Biochemist: The target is a predicted amidohydrolase from Gammaproteobacteria: MESGKIRFALAQHKAIKGNIKENLNRHKQFCSKAAQLGADIITFPELSLTGYEPSLLNDLAIDMSSTHVHELSQFAVSNSIVVIAGCPIKSGQSKPYIGAIICHPSGEVDFYSKQYLHQGESEFCVAGSVNYFFNVNKIKIALAVCADFTEPRHQSDAFTEKAVVYLVSALISKEGFSQDSALLSRIAIKIRTPVLLSNFLGKTGDWDTAGKCSVWDKEGNAVVQGSPSEEGLTLCTIENDIIYDINFQPID

The starting nanobody, numbered sequentially like the target, is: DVQLVESGGGLVQPGGSLRLSCAASGFTSSNNIMGWFRQAPGKEREFIGAIKRLGSTLYYAISERGRFTISRDNSKNTLYLQMNSLRPEDTAVYYCAASERRVSFAPFPEEYEYWGQGTLVTVSS

Predicted structure:
């Protein structure tokens, strides 16, 4: 079957610890640039609006009434771009989810909750239990938040649902990047699907993060990789399993 | 006025299969969502899965992955639930739900405006 055409912007940014308002302002700058570059979708790293701050998750958790969600949604509508941003989300329990907010240009807003937690995270948050798949320009996308991609069941669910793209929002350290990139390459081969990574840059929490937002094709080849040191967007277009118009655009 | 009519429930042996249907009528907006919930005796309604008409966004609970498949035929405004490898624990009333409002938290029953009467599924030898 023929797939549609979609242009991705994969953001790597330096988060300001716990400061949703300042991080949101930075997100808007990235989104404006992605729209100017013709992106249909921009994806930010895991917990991009807060930084990776486990001890702050409960204090910073949002729900669907949040003015921050409204601001992101209005930005997605006005720029005709899908925006995926990370934030803790209220669960109705004593601990929040590690969440992704998906703002569509239609004004629809979806929430996804990380299903598989990294070691130690269960002290601060609860796991989500609901798979999420969405379409942009008739391309089905599976979304993974960090440790989700390390779980074989999460990978195989994307294959079973015939996702055309496996889209990852993560925190990957400089030290861990070689091992995690090898795994992401193997996932692309295993599920016969391009894998796209949005990763933090700089220090967040106790991690020194790698940047290098990257794209692997379905043969496991890394076809583009962002800067290890500059904030910016890794860009690619996917059409009929062909990946092209690749580059990295710094954002000062 | 939106109406949802479930069908296909009944008695089935453990390990069997059943296909539920939910026929929808009266949608005034193409921007709608349809979903399946179930409620066993003495329990809260449990989310199974949902599909938005526009964009075909799909949600489903991971506890049912591999046994249950949710699908939607937009030309017939009909939602389906294929259930395989049924167990006695699957005995419940299965409800179709829908909304024409924007739904952000698909697993939450309070997001849904319209509900069917439900169809009983009994898994017993």
């Amino acid at each position: 079957m023929e797939s549609g055409k979609i242009r991705f912007a994969l953001a790597q940014h330096k988060a300001i610890k716990g400061n949703i308002k300042e991080n949101l302002n930075r997100h808007k700058q990235f989104c404006s640039k992605a729209a100017q570059l013709g992106a249909d979708i921009i994806t930010f790293p895991e917990l991009s609006l807060t930084g990776y701050e486990p001890s702050l998750l409960n204090d910073l958790a949002i729900d669907m009434s949040s003015t921050h969600v409204h601001e992101l949604s209005q930005f997605a509508v006005s720029n005709s771009i899908v925006v995926i941003a990370g934030c803790p989300i209220k669960s109705g329990q004593s601990k929040p989810y590690i969440g992704a907010i998906i703002c569509h240009p239609s004004g629809e807003v979806d929430f996804y909750s990380k299903q598989y937690l990294h070691q130690g995270e269960s002290e601060f948050c609860v796991a989500g239990s609901v798979n999420y798949f969405f379409n942009v320009n008739k391309i089905k996308i599976a979304l993974a938040v960090c440790a989700d991609f390390t779980e074989p069941r999460h990978q195989s669910d994307a294959f079973t649902e015939k996702a055309v793209v496996y889209l990852v929002s993560a925190l990957i350290s400089k030290e861990g990047f070689s091992q995690d990139s090898a795994l992401l390459s193997r996932i692309a081969i295993k599920i016969r699907t391009p894998v796209l990574l949005s990763n933090f840059l700089g220090k967040t929490g106790d991690w020194d993060t790698a940047g290098k937002c990257s794209v692997w094709d379905k043969e496991g080849n890394a076809v583009v990789q962002g800067s290890p040191s500059e904030e910016g967007l890794t860009l690619c277009t996917i059409e009929n399993d062909i990946i092209y118009d690749i580059n990295f655009q710094p954002i000062d | 006025d939106v109406q949802l009519v479930e069908s296909g429930g009944g008695l089935v042996q453990p390990g069997g299969s059943l296909r539920l249907s939910c026929a929808a009528s009266g949608f005034t907006s193409s921007n709608n969502i349809m979903g399946w919930f179930r409620q066993a005796p003495g329990k809260e309604r449990e989310f199974i899965g949902a599909i938005k008409r526009l964009g075909s966004t799909l949600y489903y609970a991971i506890s049912e992955r591999g046994r249950f498949t949710i699908s939607r035929d937009n030309s017939k405004n009909t939602l389906y639930l294929q259930m395989n490898s049924l167990r006695p624990e699957d005995t419940a009333v299965y409800y179709c739900a829908a909304s024409e409002r924007r739904v952000s938290f698909a697993p939450f029953p309070e997001e849904y405006e319209y509900w069917g009467q439900g169809t009983l599924v009994t898994v017993s030898s």

Where do they meet?

Structural biologist: Mostly along the target's strands. The binder's CDR2 and adjoining framework pair backbones with target Ser129, Asn131 and Phe133, while CDR3 lies against Met64, Ile89 and Phe111. All structures and binding outcomes here are computed, not measured.

Biochemist: With T57V and R102P, is binding tightened or loosened?

Structural biologist: Loosened, by the look of the prediction. Binder Thr57 originally rests on target Tyr132, and binder Arg102 hydrogen-bonds to the target's Gly107 backbone. Valine lacks a hydroxyl and proline constrains the loop, so either could be responsible, but no reliable pose emerges.

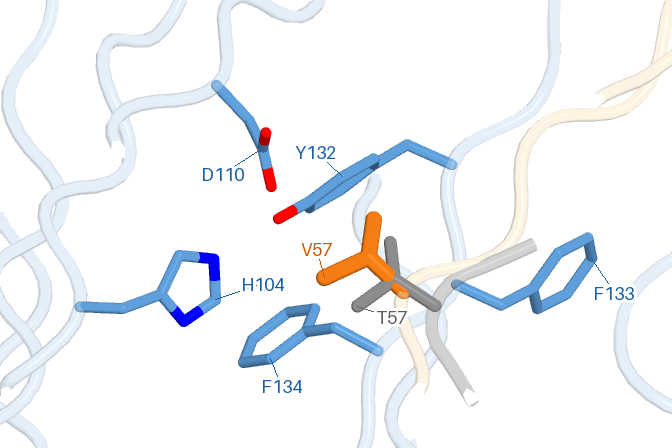
T57V, with the old side chain gray, the new one orange, and target residues including Asp110 and Tyr132 blue. Dashes in these pictures mark polar contacts in a single prediction; the text follows the consensus of the predictions, so the two can differ.

Biochemist: Where does a design with K52Y, G55Q and E111M land relative to the start?

Structural biologist: Far below it in predicted binding, with no dependable structure. Binder Lys52 forms salt bridges with target Glu108 and Asp110, which tyrosine cannot replace. Binder Gly55 bonds through its backbone to target Asn135, and binder Glu111 has no steady partner. I suspect the lost positive charge.

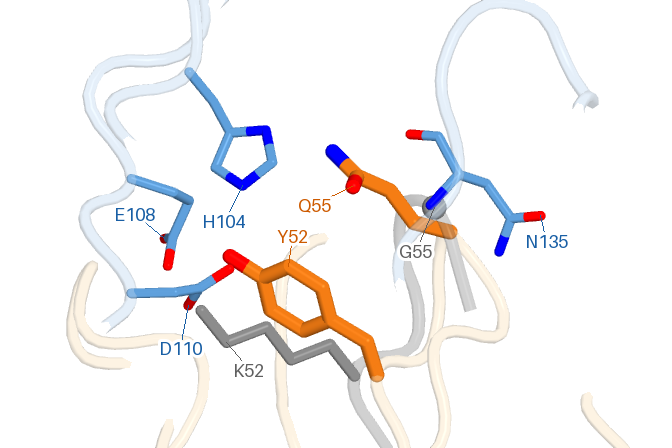
K52Y and G55Q, laid onto the earlier pose, beside target Glu108, Asp110 and Asn135.

Biochemist: True or false: K52Y, S56N and F105V together change binding very little.

Structural biologist: False; predicted binding deteriorates sharply, and the pose is uncertain. Besides losing lysine, the binder gives up Phe105, whose ring nestles against target Met64, Ile89 and Phe111. Valine probably covers that hydrophobic patch less well. Binder Ser56 only grazes target Asn135.

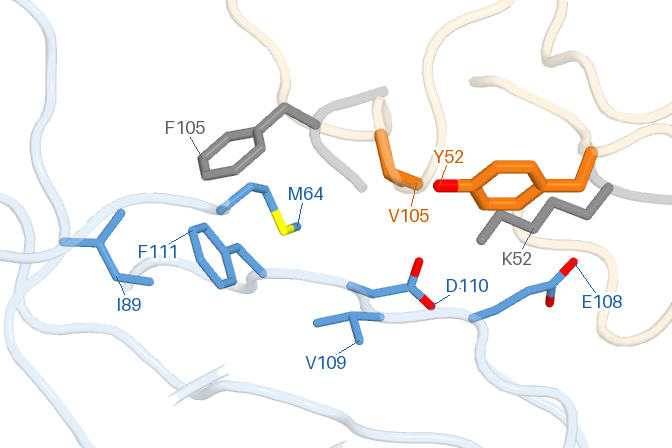
F105V and K52Y with target Met64, Ile89, Glu108, Asp110 and Phe111.

Biochemist: Can you tell me whether L58G, R102Y and S104R damage the interface?

Structural biologist: Yes, binding is expected to suffer. Binder Leu58 and Ser104 pair backbones with target Phe133 and Phe111, respectively. Glycine may slacken the strand, arginine may crowd the loop, and tyrosine may forfeit binder Arg102's hydrogen bond. Without a trustworthy pose, these remain guesses.

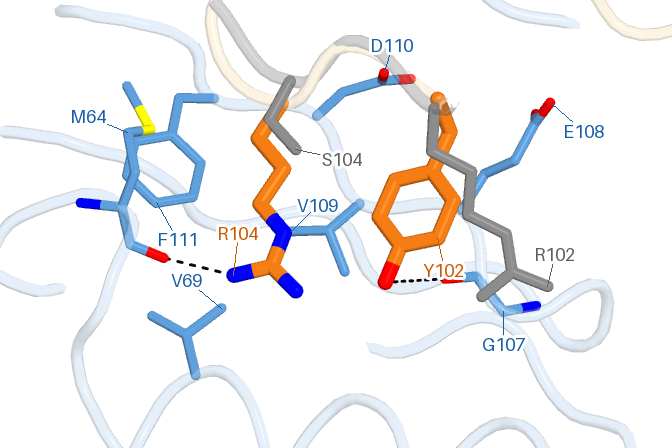
S104R and R102Y near target Met64, Gly107, Val109 and Phe111.

Biochemist: Do K52L, Y59F and P107K compromise binding?

Structural biologist: Yes, severely, in the prediction. Binder Lys52's charge and Tyr59's hydroxyl both engage target Asp110, and both disappear. Lysine also replaces binder Pro107 against the target's hydrophobic Val130. No convincing placement emerges, but leaving the aspartate without those partners is plausibly costly.

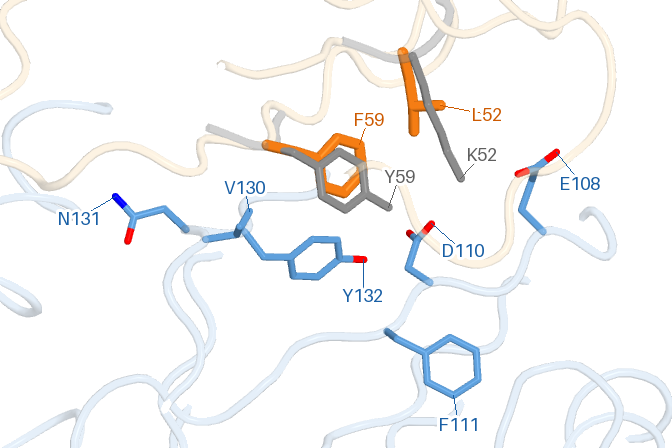
Y59F and K52L, laid onto the earlier pose, with target Glu108, Asp110 and Tyr132.

Biochemist: With G55Y, E100D and S104A, is binding tightened or loosened?

Structural biologist: Seemingly neither, as modelled, so the start remains the baseline. Binder Tyr55 gains contacts with target His104 and Ser106. Binder Ala104 touches target Met64 but loses serine's hydrogen bonds to Val109 and Phe111. Neither acid at binder position 100 makes lasting contact. Gains and losses may cancel.

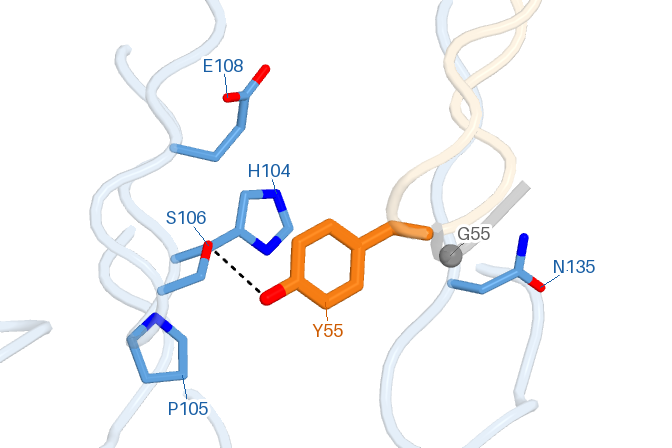
G55Y beside target His104, Ser106 and Asn135.

Biochemist: Where does G55Y alone land relative to the baseline?

Structural biologist: Far above it in predicted binding, and it becomes the baseline. Where glycine offers no side chain, tyrosine lies against target His104 and Ser106, hydrogen-bonds to Ser106 and pairs backbones with Asn135. That apparently outweighs losing binder Tyr59's bond to target Asp110 and some packing by binder Tyr60. It also suggests that E100D, S104A or both offset the benefit in the previous design.

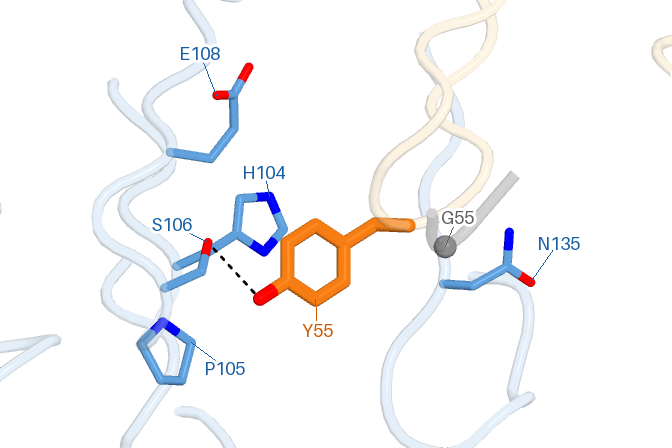
G55Y with target His104, Pro105, Ser106 and Asn135.

Biochemist: True or false: adding S104K changes binding very little.

Structural biologist: False; computed binding deteriorates. Binder Ser104 sits against target Phe111, whereas lysine contacts Met64 instead, and binder Lys52 loses a hydrogen bond to the target's Val109 backbone. A long, charged side chain seems ill suited to this hydrophobic spot.

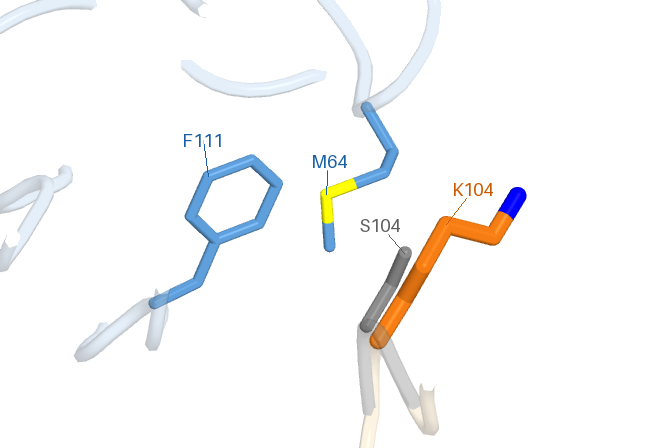
S104K with target Met64 and Phe111.

Biochemist: Would Y55S, L58I and Y59H damage the interface?

Structural biologist: Yes, predicted binding suffers greatly, and no pose is reliable. Serine removes the ring lying on target His104. Isoleucine alters the branching beside target Phe133, and histidine puts a smaller, more polar ring by target Tyr132. Each could weaken CDR2's fit.

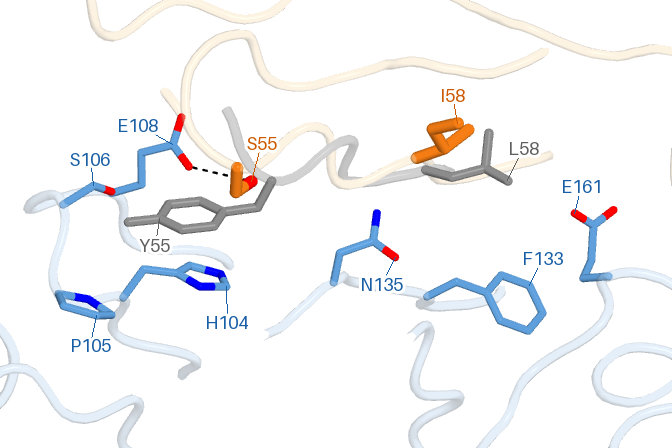
Y55S and L58I with target His104, Ser106, Phe133 and Glu161.

Biochemist: Do S104A and F108R compromise binding relative to the baseline?

Structural biologist: No, they are a predicted improvement, and both carry forward. Binder Phe108 merely brushes target Ser91 and Tyr97, while arginine hydrogen-bonds to Tyr97 and the Ser91 backbone. Binder Ala104 keeps contact with target Phe111 and adds Met64. Both fits make chemical sense, but neither change is isolated.

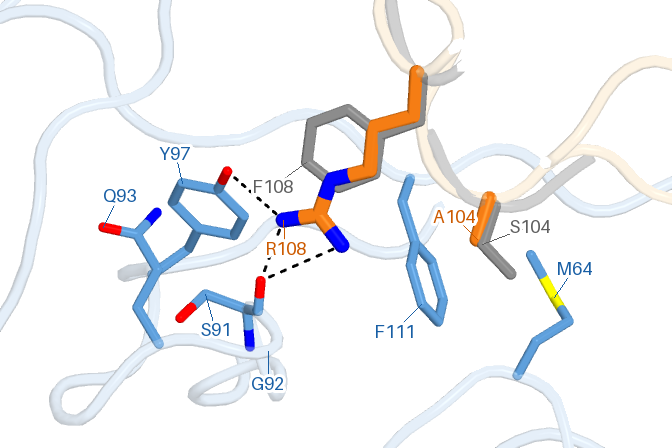
F108R and S104A with target Met64, Ser91, Tyr97 and Phe111.

Biochemist: With K52V, Y59F and A104F, is binding tightened or loosened?

Structural biologist: Much loosened, judging by the prediction. Valine cannot keep binder Lys52's salt bridges, and Phe59 lacks the hydroxyl that bonds to the target's Phe111 backbone. A ring at binder position 104 may also crowd target Met64, though the pose is too uncertain to say.

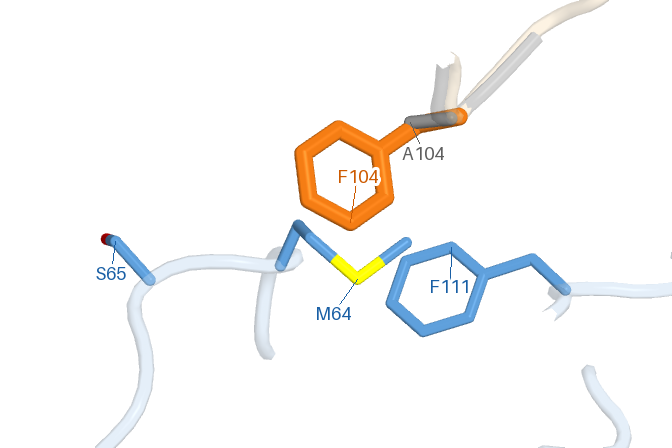
A104F, laid onto the earlier pose, with target Met64, Ser65 and Phe111.

Biochemist: Where does the L58F design land?

Structural biologist: Below the baseline in predicted binding. Phenylalanine retains leucine's contacts with target Phe133 and Glu161 and adds Lys140. Elsewhere some contacts form, but binder Thr57 loses its bond to target Asp110, and binder Phe105 leaves target Ile89. The larger ring may shift the binder, though this mixed picture doesn't clearly explain the decline.

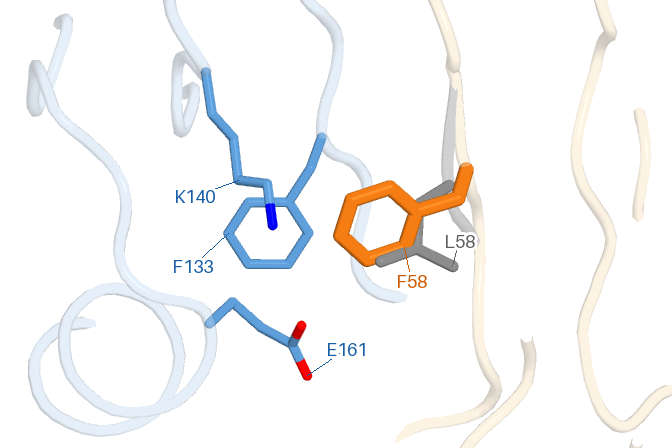
L58F with target Phe133, Lys140 and Glu161.

Biochemist: True or false: N31E, Y55Q and P107E change binding very little.

Structural biologist: False; predicted binding improves, making this the baseline. Binder Gln55 keeps contact with target His104 and Asn135, and binder Glu107, like proline, rests on target Val130. Binder Leu54, Ser56 and Thr57 gain contacts with target Glu108, Asn135 and Asp110, respectively. Yet binder Glu31 trades a hydrogen bond to target Glu108 for packing against that like charge, and binder Lys52 loses its salt bridge there. CDR2 may settle more snugly, but no single change earns the credit.

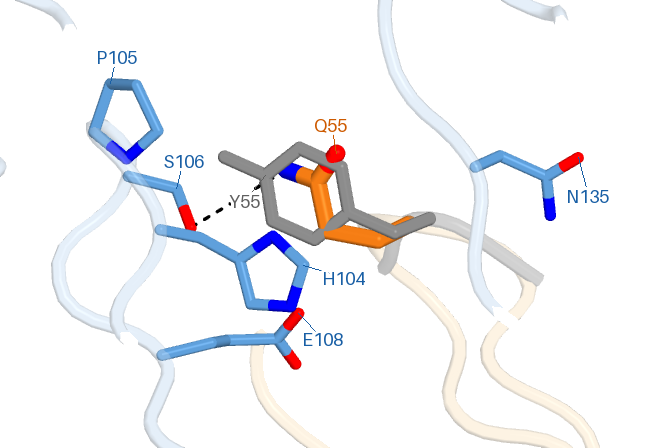
Y55Q with target His104, Ser106, Glu108 and Asn135.

Biochemist: Can you tell whether E31I and R102E damage the interface?

Structural biologist: Yes, modelled binding suffers. Binder Ile31 removes the like-charge pairing but makes no steady contact. Binder Arg102 lies along target Met64 and Val109 and bonds to Gly107, whereas glutamate bonds only to the Val109 backbone. Lost packing and a negative charge near an acidic stretch could both contribute.

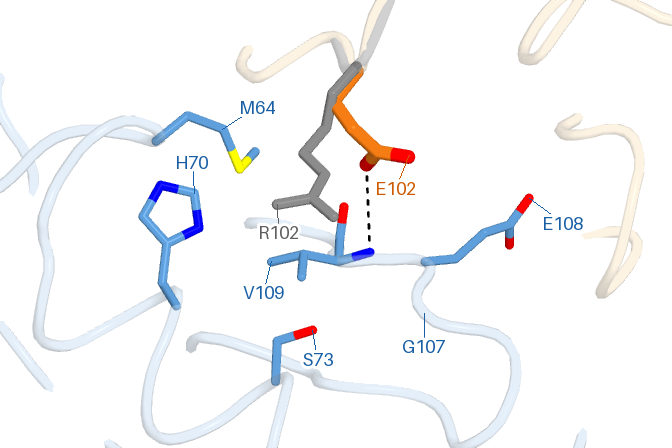
R102E with target Met64, Gly107, Glu108 and Val109.

Biochemist: Do L58D and Y59F compromise binding?

Structural biologist: Yes, according to the prediction. Binder Phe59 abandons tyrosine's contacts with target Phe111 and Tyr132 and takes over binder Leu58's pairing with target Phe133, suggesting that the strand slips. Binder Asp58 ends up near the target's acidic Glu108 and Asp110, where repulsion is likely.

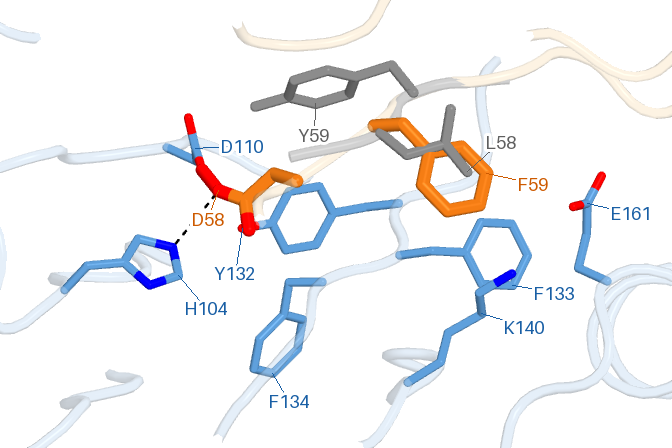
L58D and Y59F, with the old binder laid onto the new pose, near target Asp110, Tyr132 and Phe133.

Biochemist: Which design comes out best overall?

Structural biologist: The one carrying N31E, G55Q, S104A, P107E and F108R relative to the start. Its predicted binding is far better, and its interface is confidently modelled. Its sequence is: DVQLVESGGGLVQPGGSLRLSCAASGFTSSENIMGWFRQAPGKEREFIGAIKRLQSTLYYAISERGRFTISRDNSKNTLYLQMNSLRPEDTAVYYCAASERRVAFAERPEEYEYWGQGTLVTVSS

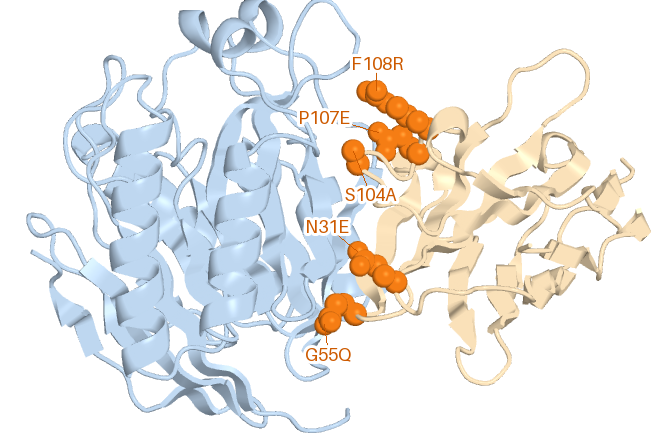
The final complex, target pale blue and binder pale orange, with side chains that differ from the start as orange spheres.

Biochemist: What does this target want from a binder?

Structural biologist: The predictions favor a CDR2 strand paired with target Phe133, with leucine at binder position 58 rather than phenylalanine. Binder position 55 benefits from reaching target His104, as tyrosine and glutamine do. Binder Lys52, facing target Asp110, and binder Tyr59 look worth keeping, although neither is changed alone.

In CDR3, they favor arginine at 102, a small residue at 104, an aromatic at 105 and a hydrogen-bond donor such as arginine at 108, mostly on evidence from combined changes. They disfavor bulk at 104, losing the positive charges at 52 and 102, and changes that pull the CDR2 strand out of register.